Q: The target is an ArsR/SmtB family transcription factor from Paraburkholderia sp. BCC1885, and the binder is a 76-residue minibinder. Everything here, structures and outcomes alike, is a model's prediction; no experiment has tested any of it.

Target: MLKISGDNWTMPADTINIDAILKALTHPFRRQVLIWLADPEAYFPVRDHLSSAGVPAGIIGMRSGLSQSTVSVHLAQLEQARLVVTKRLGQWVLLSRNESVIHDFADWVDATVADGIERHRLRSRSITQRRQSRAAKRNLGT

Starting binder: SDAEELLNEAPNALDEFGDDAEEEEVIKLFNKYKEKFAKAIGKGDEESAEAFRLFSKEKDFKIQRIREVKERRRRR

Modelled complex:
Amino acid sequence: MLKISGDNWTMPADTINIDAILKALTHPFRRQVLIWLADPEAYFPVRDHLSSAGVPAGIIGMRSGLSQSTVSVHLAQLEQARLVVTKRLGQWVLLSRNESVIHDFADWVDATVADGIERHRLRSRSITQRRQSRAAKRNLGT
Amino acid sequence: SDAEELLNEAPNALDEFGDDAEEEEVIKLFNKYKEKFAKAIGKGDEESAEAFRLFSKEKDFKIQRIREVKERRRRR
């Protein structure tokens, strides 16, 4: 696809790869990694707090109980989907969530996948919410 | 050079221990690297100080993992 962009790119990293994200989220371990990275202090309790730059891949691997090669493949899938960000210190690889991509994906799900039902319900809920509040009072009287 | 070698070697050093390893072996390797880190940190190398914090956390977590696996085996 050649898209364009007159201005080429008004939102950096704004185009998320829906197929890659959906593929990455099909595996429960990769979803678990995202949950862990949302609150590293709760899931990786060590004597001192973890680096604000992220969680070392080695610690993710140790917690998983999976082989390091298996974990590396899973983390690469998350990185390819841009759901995580990696930073390096020497040969250490530190991972954190890419909150921008994650939020854009949630917005896509809301706007596209839930669009017909959720938008219809929100619109009906707005009008019906006023009517239901009044109707619920009458029905409770039944 | 020693600091550069340390930053390249330490991140993977504990990966060679499986969940069936002995805690003493992990601690022995950790202490070997701890002495090297202390020397680099004493010279004010900030990368080595952060790396040591990461290495210490990995050692703690590895020991915890070893203990969890031993506990599961005891239940069998």
């Amino acid at each position: 696809m050649l898209k364009i962009s007159g201005d080429n790119w008004t939102m950096p990293a704004d185009t998320i790869n829906i197929d890659a994200i959906l593929k990455a989220l099909t595996h429960p371990f990769r979803r678990q990694v995202l949950i862990w990275l949302a609150d590293p202090e709760a899931y990786f309790p060590v004597r001192d707090h973890l680096s604000s730059a992220g969680v070392p891949a080695g610690i993710i691997g140790m917690r998983s109980g999976l082989s390091q090669s298996t974990v590396s493949v899973h983390l690469a899938q998350l990185e390819q989907a841009r759901l995580v960000v990696t930073k390096r210190l020497g040969q250490w690889v530190l991972l954190s969530r890419n909150e921008s991509v994650i939020h854009d994906f949630a917005d896509w799900v809301d706007a596209t996948v839930a669009d017909g039902i959720e938008r219809h319900r929100l619109r009906s809920r707005s009008i019906t919410q006023r009517r239901q509040s009044r109707a619920a009072k009458r029905n409770l009287g039944t | 050079s020693d600091a550069e070698e340390l930053l390249n070697e330490a991140p993977n050093a504990l990966d060679e221990f499986g969940d069936d390893a002995e805690e003493e072996e992990v601690i022995k390797l950790f202490n070997k690297y701890k002495e090297k880190f202390a020397k680099a940190i004493g010279k004010g190398d900030e990368e080595s100080a952060e790396a040591f914090r990461l290495f210490s956390k990995e050692k703690d977590f590895k020991i915890q993992r070893i203990r969890e696996v031993k506990e599961r085996r005891r239940r069998r």

Take P11E first, a swap in the binder's helix 1. Beneficial, detrimental or neutral?

A: Detrimental, by prediction: the mutant ranks below the starting design, which stays the incumbent. Neither version is placed reliably on the target, so there are no trustworthy contacts to explain the drop. What changes for certain is the chemistry, from a compact nonpolar residue to a longer, negatively charged one.

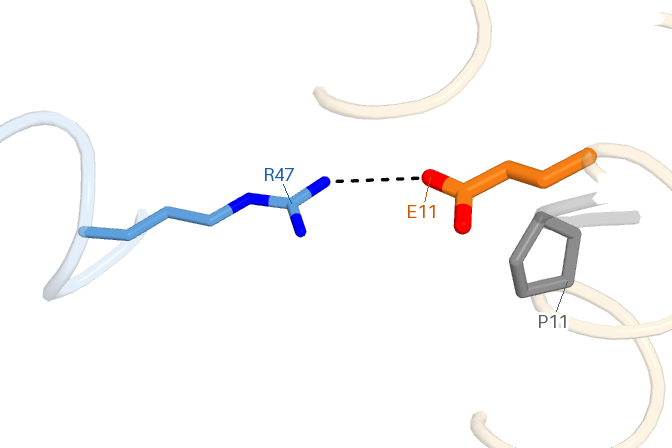
Close-up of P11E, with the old side chain in gray, the new one in orange and the target's R47 in blue, the old binder being laid onto the new pose. Here and below, any dashes link polar atoms that lie close in one sampled model; the text goes by what most predictions agree on, which may be fewer bonds.

Q: Is A51V, in the binder's helix 3, an upgrade over the incumbent?

A: No, it's a predicted downgrade, and the start remains the incumbent. Valine is bulkier than alanine, but again neither version has a dependable pose, so whether that extra bulk causes the loss can't be read from the contacts.

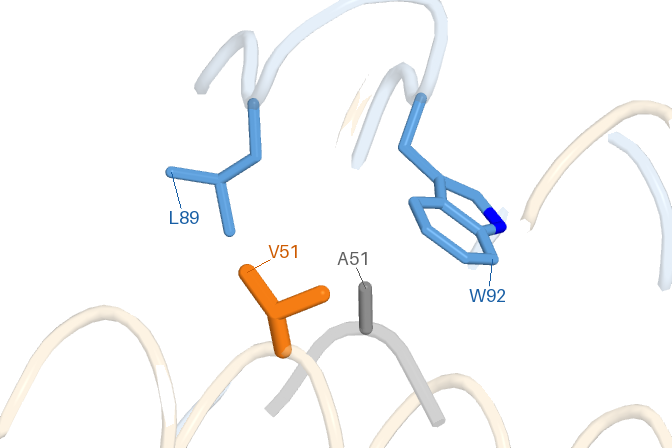
Close-up of A51V with target residues L89 and W92.

Q: Does P11L/F61H, one swap in helix 1 and one in helix 3, make this a weaker binder?

A: Yes, weaker, according to the model, so the incumbent is unchanged. Leucine keeps position 11 nonpolar, while histidine makes position 61 more polar than phenylalanine. With no reliable pose before or after, the contacts can't say which swap does the harm.

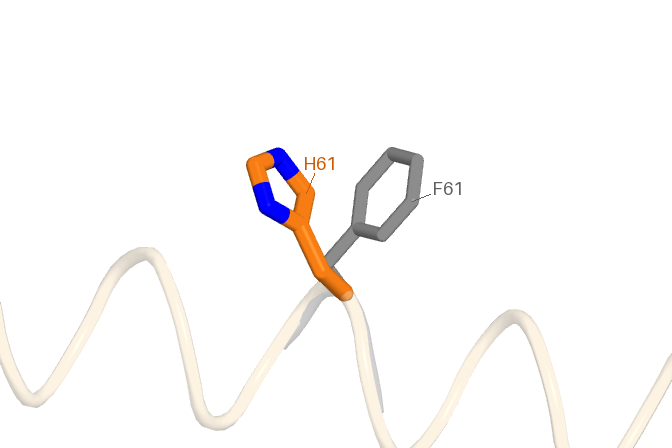
Close-up of F61H, the old binder laid onto the new pose, with no target residue near enough to be drawn.

Q: What about L54I/F61Y, both in helix 3? Worth it?

A: Probably, yes: a gain in binding is predicted, and both swaps are carried forward in the new incumbent. The binder now has a confident placement. I54 nestles against the target's P56, W92 and L94, while Y61 lies against F44, V46, I59, M62 and R63. A plausible reading is that a branched nonpolar side chain and an aromatic ring suit these largely nonpolar surroundings. The start offers no reliable contacts for comparison, and the two swaps can't be credited separately.

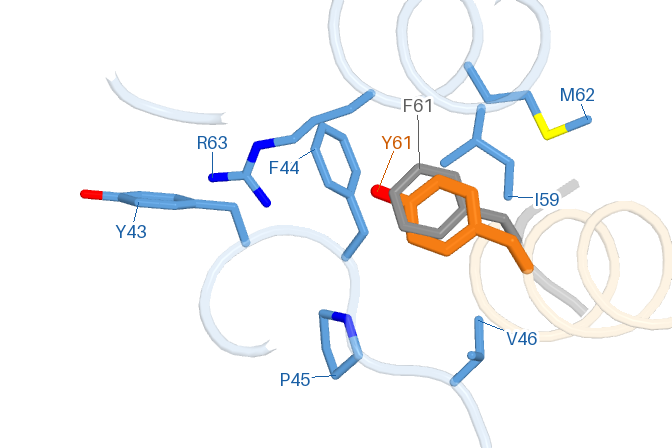
Close-up of F61Y with target residues Y43, F44, P45, V46, I59, M62 and R63.

Q: P11V/A51V puts valine at both positions. Which label fits?

A: Detrimental, and by a wide predicted margin; the incumbent holds. In it, P11 rests against the target's Q91 and W92, and A51 also touches W92. The mutant loses its confident placement, and those contacts with it. Both valines are nonpolar, so lost greasiness is not an obvious cause, and the pair leaves the blame shared.

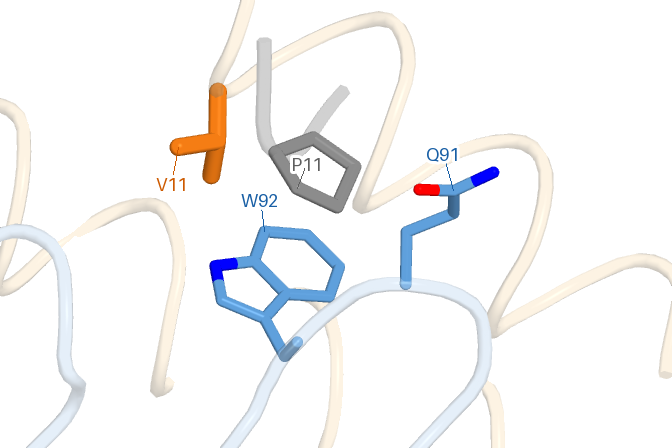
Close-up of P11V, laid onto the earlier design's pose, with target residues Q91 and W92.

Q: Is A10W/Q64M, in helices 1 and 3, an upgrade?

A: No, it's a large predicted downgrade, so the incumbent stays. Its A10 sits against the target's W92, and Q64 only grazes P45. The mutant has no dependable pose. Tryptophan is far larger than alanine, so crowding beside W92 is a reasonable suspicion, though Q64M changes at the same time.

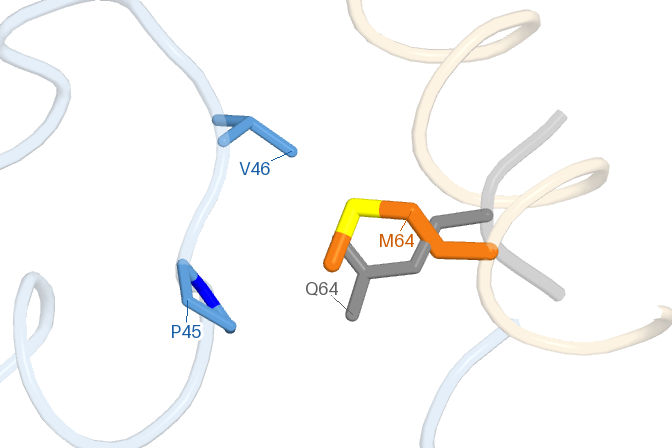
Close-up of Q64M with target residues P45 and V46.

Q: Does P11M, on its own, weaken the binder?

A: Yes, it is predicted to be much weaker, and the incumbent keeps P11. This time a single swap accounts for the whole fall: the reliable placement goes, along with proline's contacts to the target's Q91 and W92. Methionine is nonpolar too, so the likely inference is that this spot needs proline's compact, rigid shape rather than just any greasy side chain.

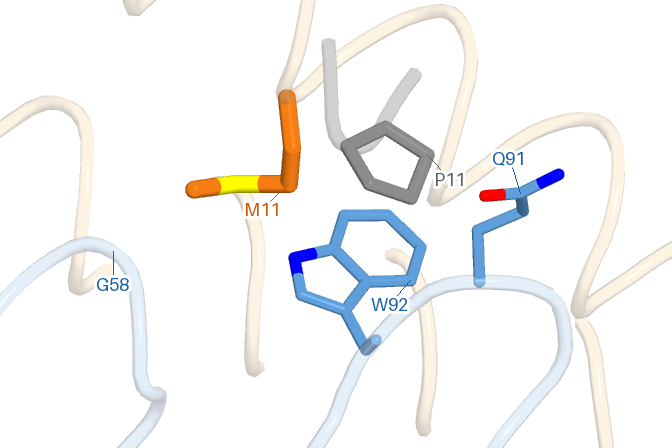
Close-up of P11M, laid onto the earlier design's pose, with target residues G58, Q91 and W92.

Q: Thinking about E50D/Y61Q in helix 3. Worth it?

A: Probably not; binding is predicted to fall sharply, and the incumbent stands. There, E50 lies along the target's L89, and Y61 covers F44, V46, I59, M62 and R63. The mutant keeps no trustworthy contacts. Glutamine lacks tyrosine's aromatic ring, which may matter in that nonpolar cluster, but the shorter acid at position 50 could contribute.

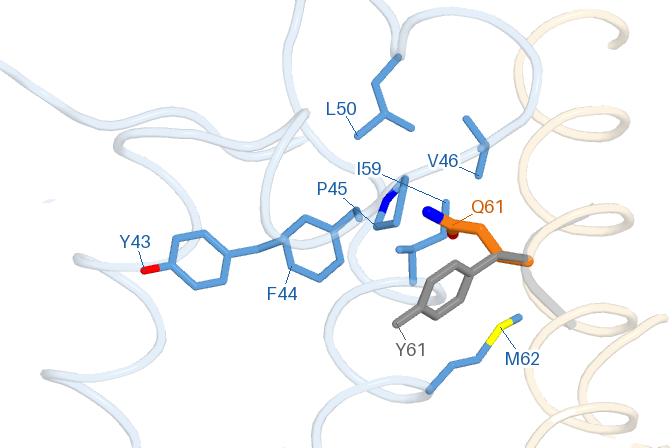
Close-up of Y61Q, laid onto the earlier design's pose, with target residues Y43, F44, P45, V46, L50, I59 and M62.

Q: And E58W/Y61V, also in helix 3: beneficial, detrimental or neutral?

A: Detrimental, strongly so in the prediction, with no change of incumbent. Its E58 hydrogen-bonds to the target's W92 and also touches P56 and I59, while Y61 fills the F44 to M62 cluster. The mutant has no reliable pose. Tryptophan gives up the acid's charge, and valine gives up the tyrosine ring; either loss could be responsible.

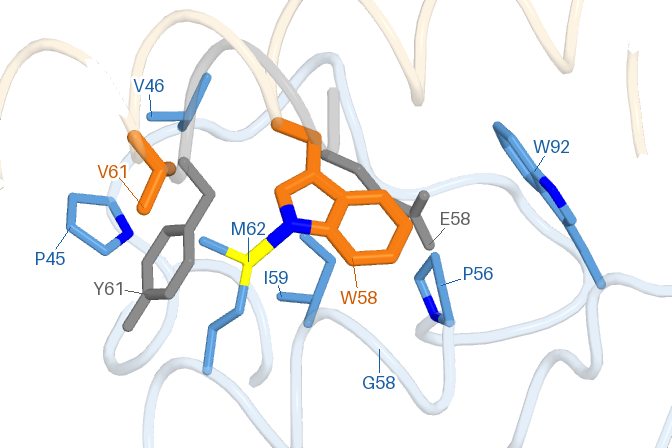
Close-up of E58W and Y61V with target residues P45, V46, P56, G58, I59, M62 and W92.

Q: Is K57F, a single swap in helix 3, an upgrade over the incumbent?

A: Yes, it's a predicted upgrade, and F57 is carried forward. K57's side chain hydrogen-bonds to the backbone of the target's H49 and lies against H49 and L50. F57 gives that up and instead meets V46, L50, P56 and I59. The likely reason is that an aromatic ring suits this nonpolar patch better than a charged lysine.

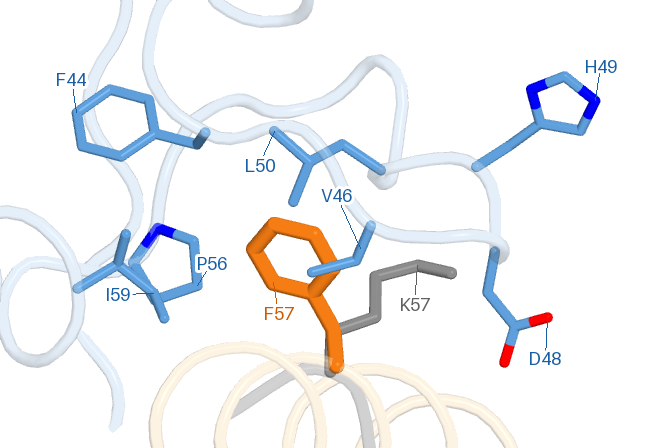
Close-up of K57F with target residues F44, V46, D48, H49, L50, P56 and I59.

Q: Does A51G/D60E, in helix 3, make a weaker binder?

A: No, a stronger one, by prediction, and both swaps join the incumbent. A51's contact with the target's W92 thins to a light brush of G51 against L89 and W92. D60 touches V46 but has the like-charged D48 close by; E60 keeps V46 without that clash being seen. Easing the repulsion may help, though the two swaps aren't separated.

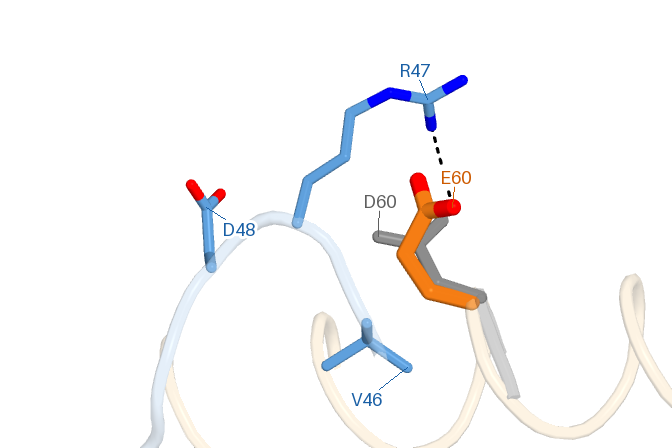
Close-up of D60E with target residues V46, R47 and D48.

Q: D15N/Q64K, in helices 1 and 3. Worth it?

A: Not for binding; no real change is expected, and the incumbent is kept as it was. D15 has no steady contact, while N15 lightly grazes the target's G58, M62 and Q68. Q64 skims P45 and V46, and K64 settles more firmly against P45 alone. These are small rearrangements at the margin, which fits a flat result.

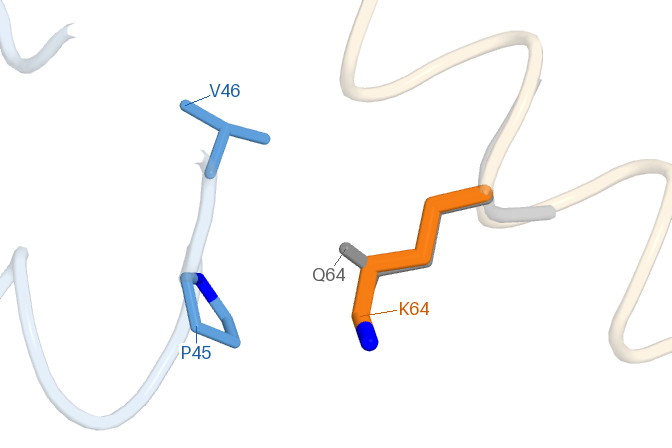
Close-up of Q64K with target residues P45 and V46.

Q: What label fits I54P/K62F, both in helix 3?

A: Detrimental, with a large predicted loss, so the incumbent stands. Its I54 is buried against the target's L50, P56, W92 and L94, and K62 lies along M62. The mutant has no dependable placement. Proline cannot supply the backbone hydrogen bond that an inner helix position normally makes, so it may disturb helix 3, but K62F is not ruled out as a cause.

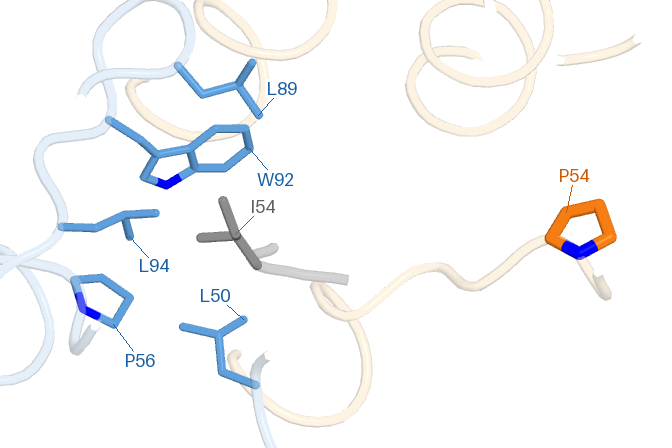
Close-up of I54P, laid onto the earlier design's pose, with target residues L50, P56, L89, W92 and L94.

Q: Is P11V/E47D, in helices 1 and 3, an upgrade?

A: No, it's a steep predicted downgrade, and the incumbent remains. This mutant still has a pose, but a shifted one. V11 keeps the target's W92 and loses Q91; D47 still touches L89, as E47 does. Elsewhere, L7's backbone-to-backbone hydrogen bond with Q91 disappears, as do N8's contact with Q91 and A10's with W92. New contacts from A3 and E4 to L89, and from E4 to G90, apparently don't compensate. Helix 1's grip on Q91 is what visibly suffers.

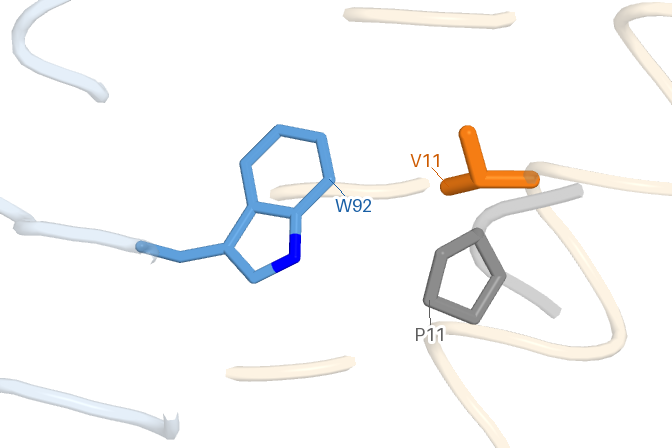
Close-up of P11V, the old binder laid onto the new pose, with target residue W92.

Q: Does F57A/R65V, in helix 3, weaken the binder?

A: No, it is predicted to be stronger, and both swaps are carried forward. A57 keeps only V46 of the five target residues F57 touches: F44, V46, L50, P56 and I59. R65 loses its side-chain hydrogen bond to the backbone of M62, but V65 rests against M62 itself. Meanwhile E60 gains contact with R47 and a hydrogen bond to its backbone, and Q64 gains one to the backbone of P45. Those polar gains may outweigh the lost ring contacts, but the credit can't be divided between the swaps.

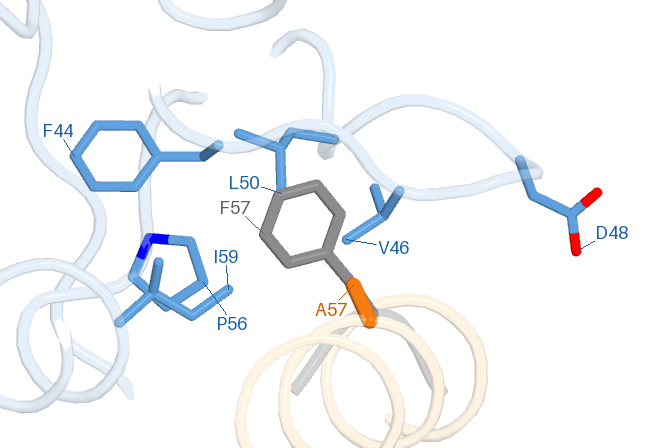
Close-up of F57A with target residues F44, V46, D48, L50, P56 and I59.

Q: Thinking about E58Q/Q64Y in helix 3. Worth it?

A: Probably not; binding is predicted to fall, and the incumbent is unchanged. Q58 keeps all of E58's contacts with the target's P56, I59 and W92, including the hydrogen bond to W92. Y64 still touches P45 but loses Q64's hydrogen bond to its backbone, and A57 comes away from V46. The visible losses therefore lie around position 64 and its neighbor, though E58Q's loss of charge could also count.

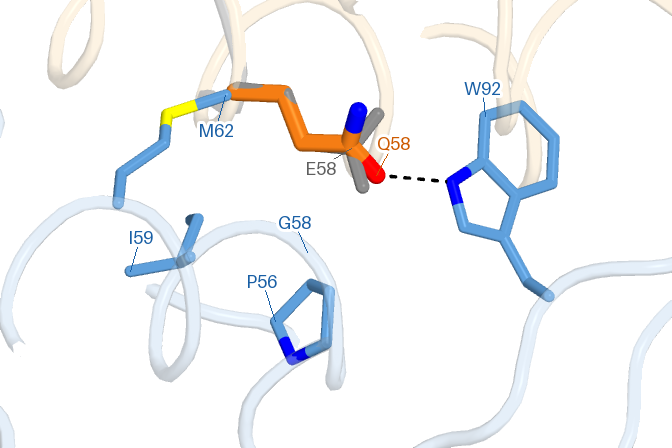
Close-up of E58Q with target residues P56, G58, I59, M62 and W92.

Q: Which design comes out best overall?

A: The F57A/R65V mutant, which ranks far above the start by prediction. Relative to the start it carries A51G, L54I, K57A, D60E, F61Y and R65V.

Best design: SDAEELLNEAPNALDEFGDDAEEEEVIKLFNKYKEKFAKAIGKGDEESAEGFRIFSAEKEYKIQVIREVKERRRRR

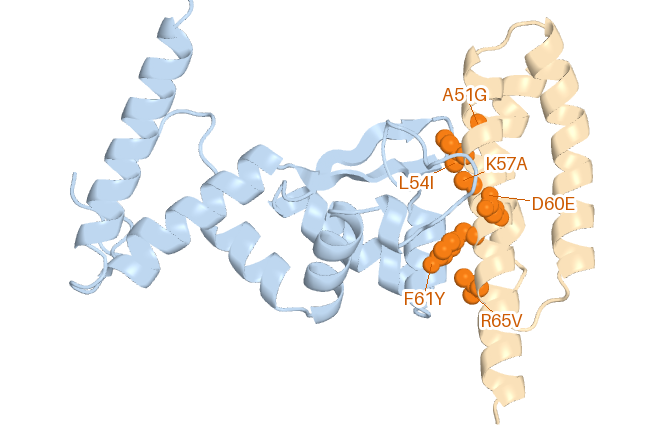
The whole complex, target in pale blue and binder in pale orange, with the side chains that differ from the start as orange spheres.

Q: So what does this target want from a binder?

A: The predictions favor two helices gripping one largely nonpolar surface. In helix 1, keep P11 against Q91 and W92: glutamate and methionine each lose on their own, and leucine and valine lose in company. Keep A10 small beside W92, and preserve L7's backbone pairing with Q91.

In helix 3, position 54 wants a nonpolar, helix-friendly side chain such as isoleucine against P56, W92 and L94. Position 61 favors tyrosine among F44, I59, M62 and R63; histidine, glutamine and valine all appear in losing pairs. Position 51 should stay small, since valine loses alone.

Position 57 is less settled. Phenylalanine beats lysine, yet alanine does better still when paired with R65V, so bulk there isn't essential. V65 suits M62, with the same shared credit.

For polar contacts, the predictions favor E58 bonding to W92, E60 reaching the backbone of R47, and Q64 reaching that of P45. Lysine at 64, tried with D15N before that last bond appears, makes no difference, while methionine and tyrosine there sit in losing pairs. Avoid a short acid at 60, near D48, and avoid proline inside helix 3; both cautions rest on paired swaps, so they are likely rather than settled.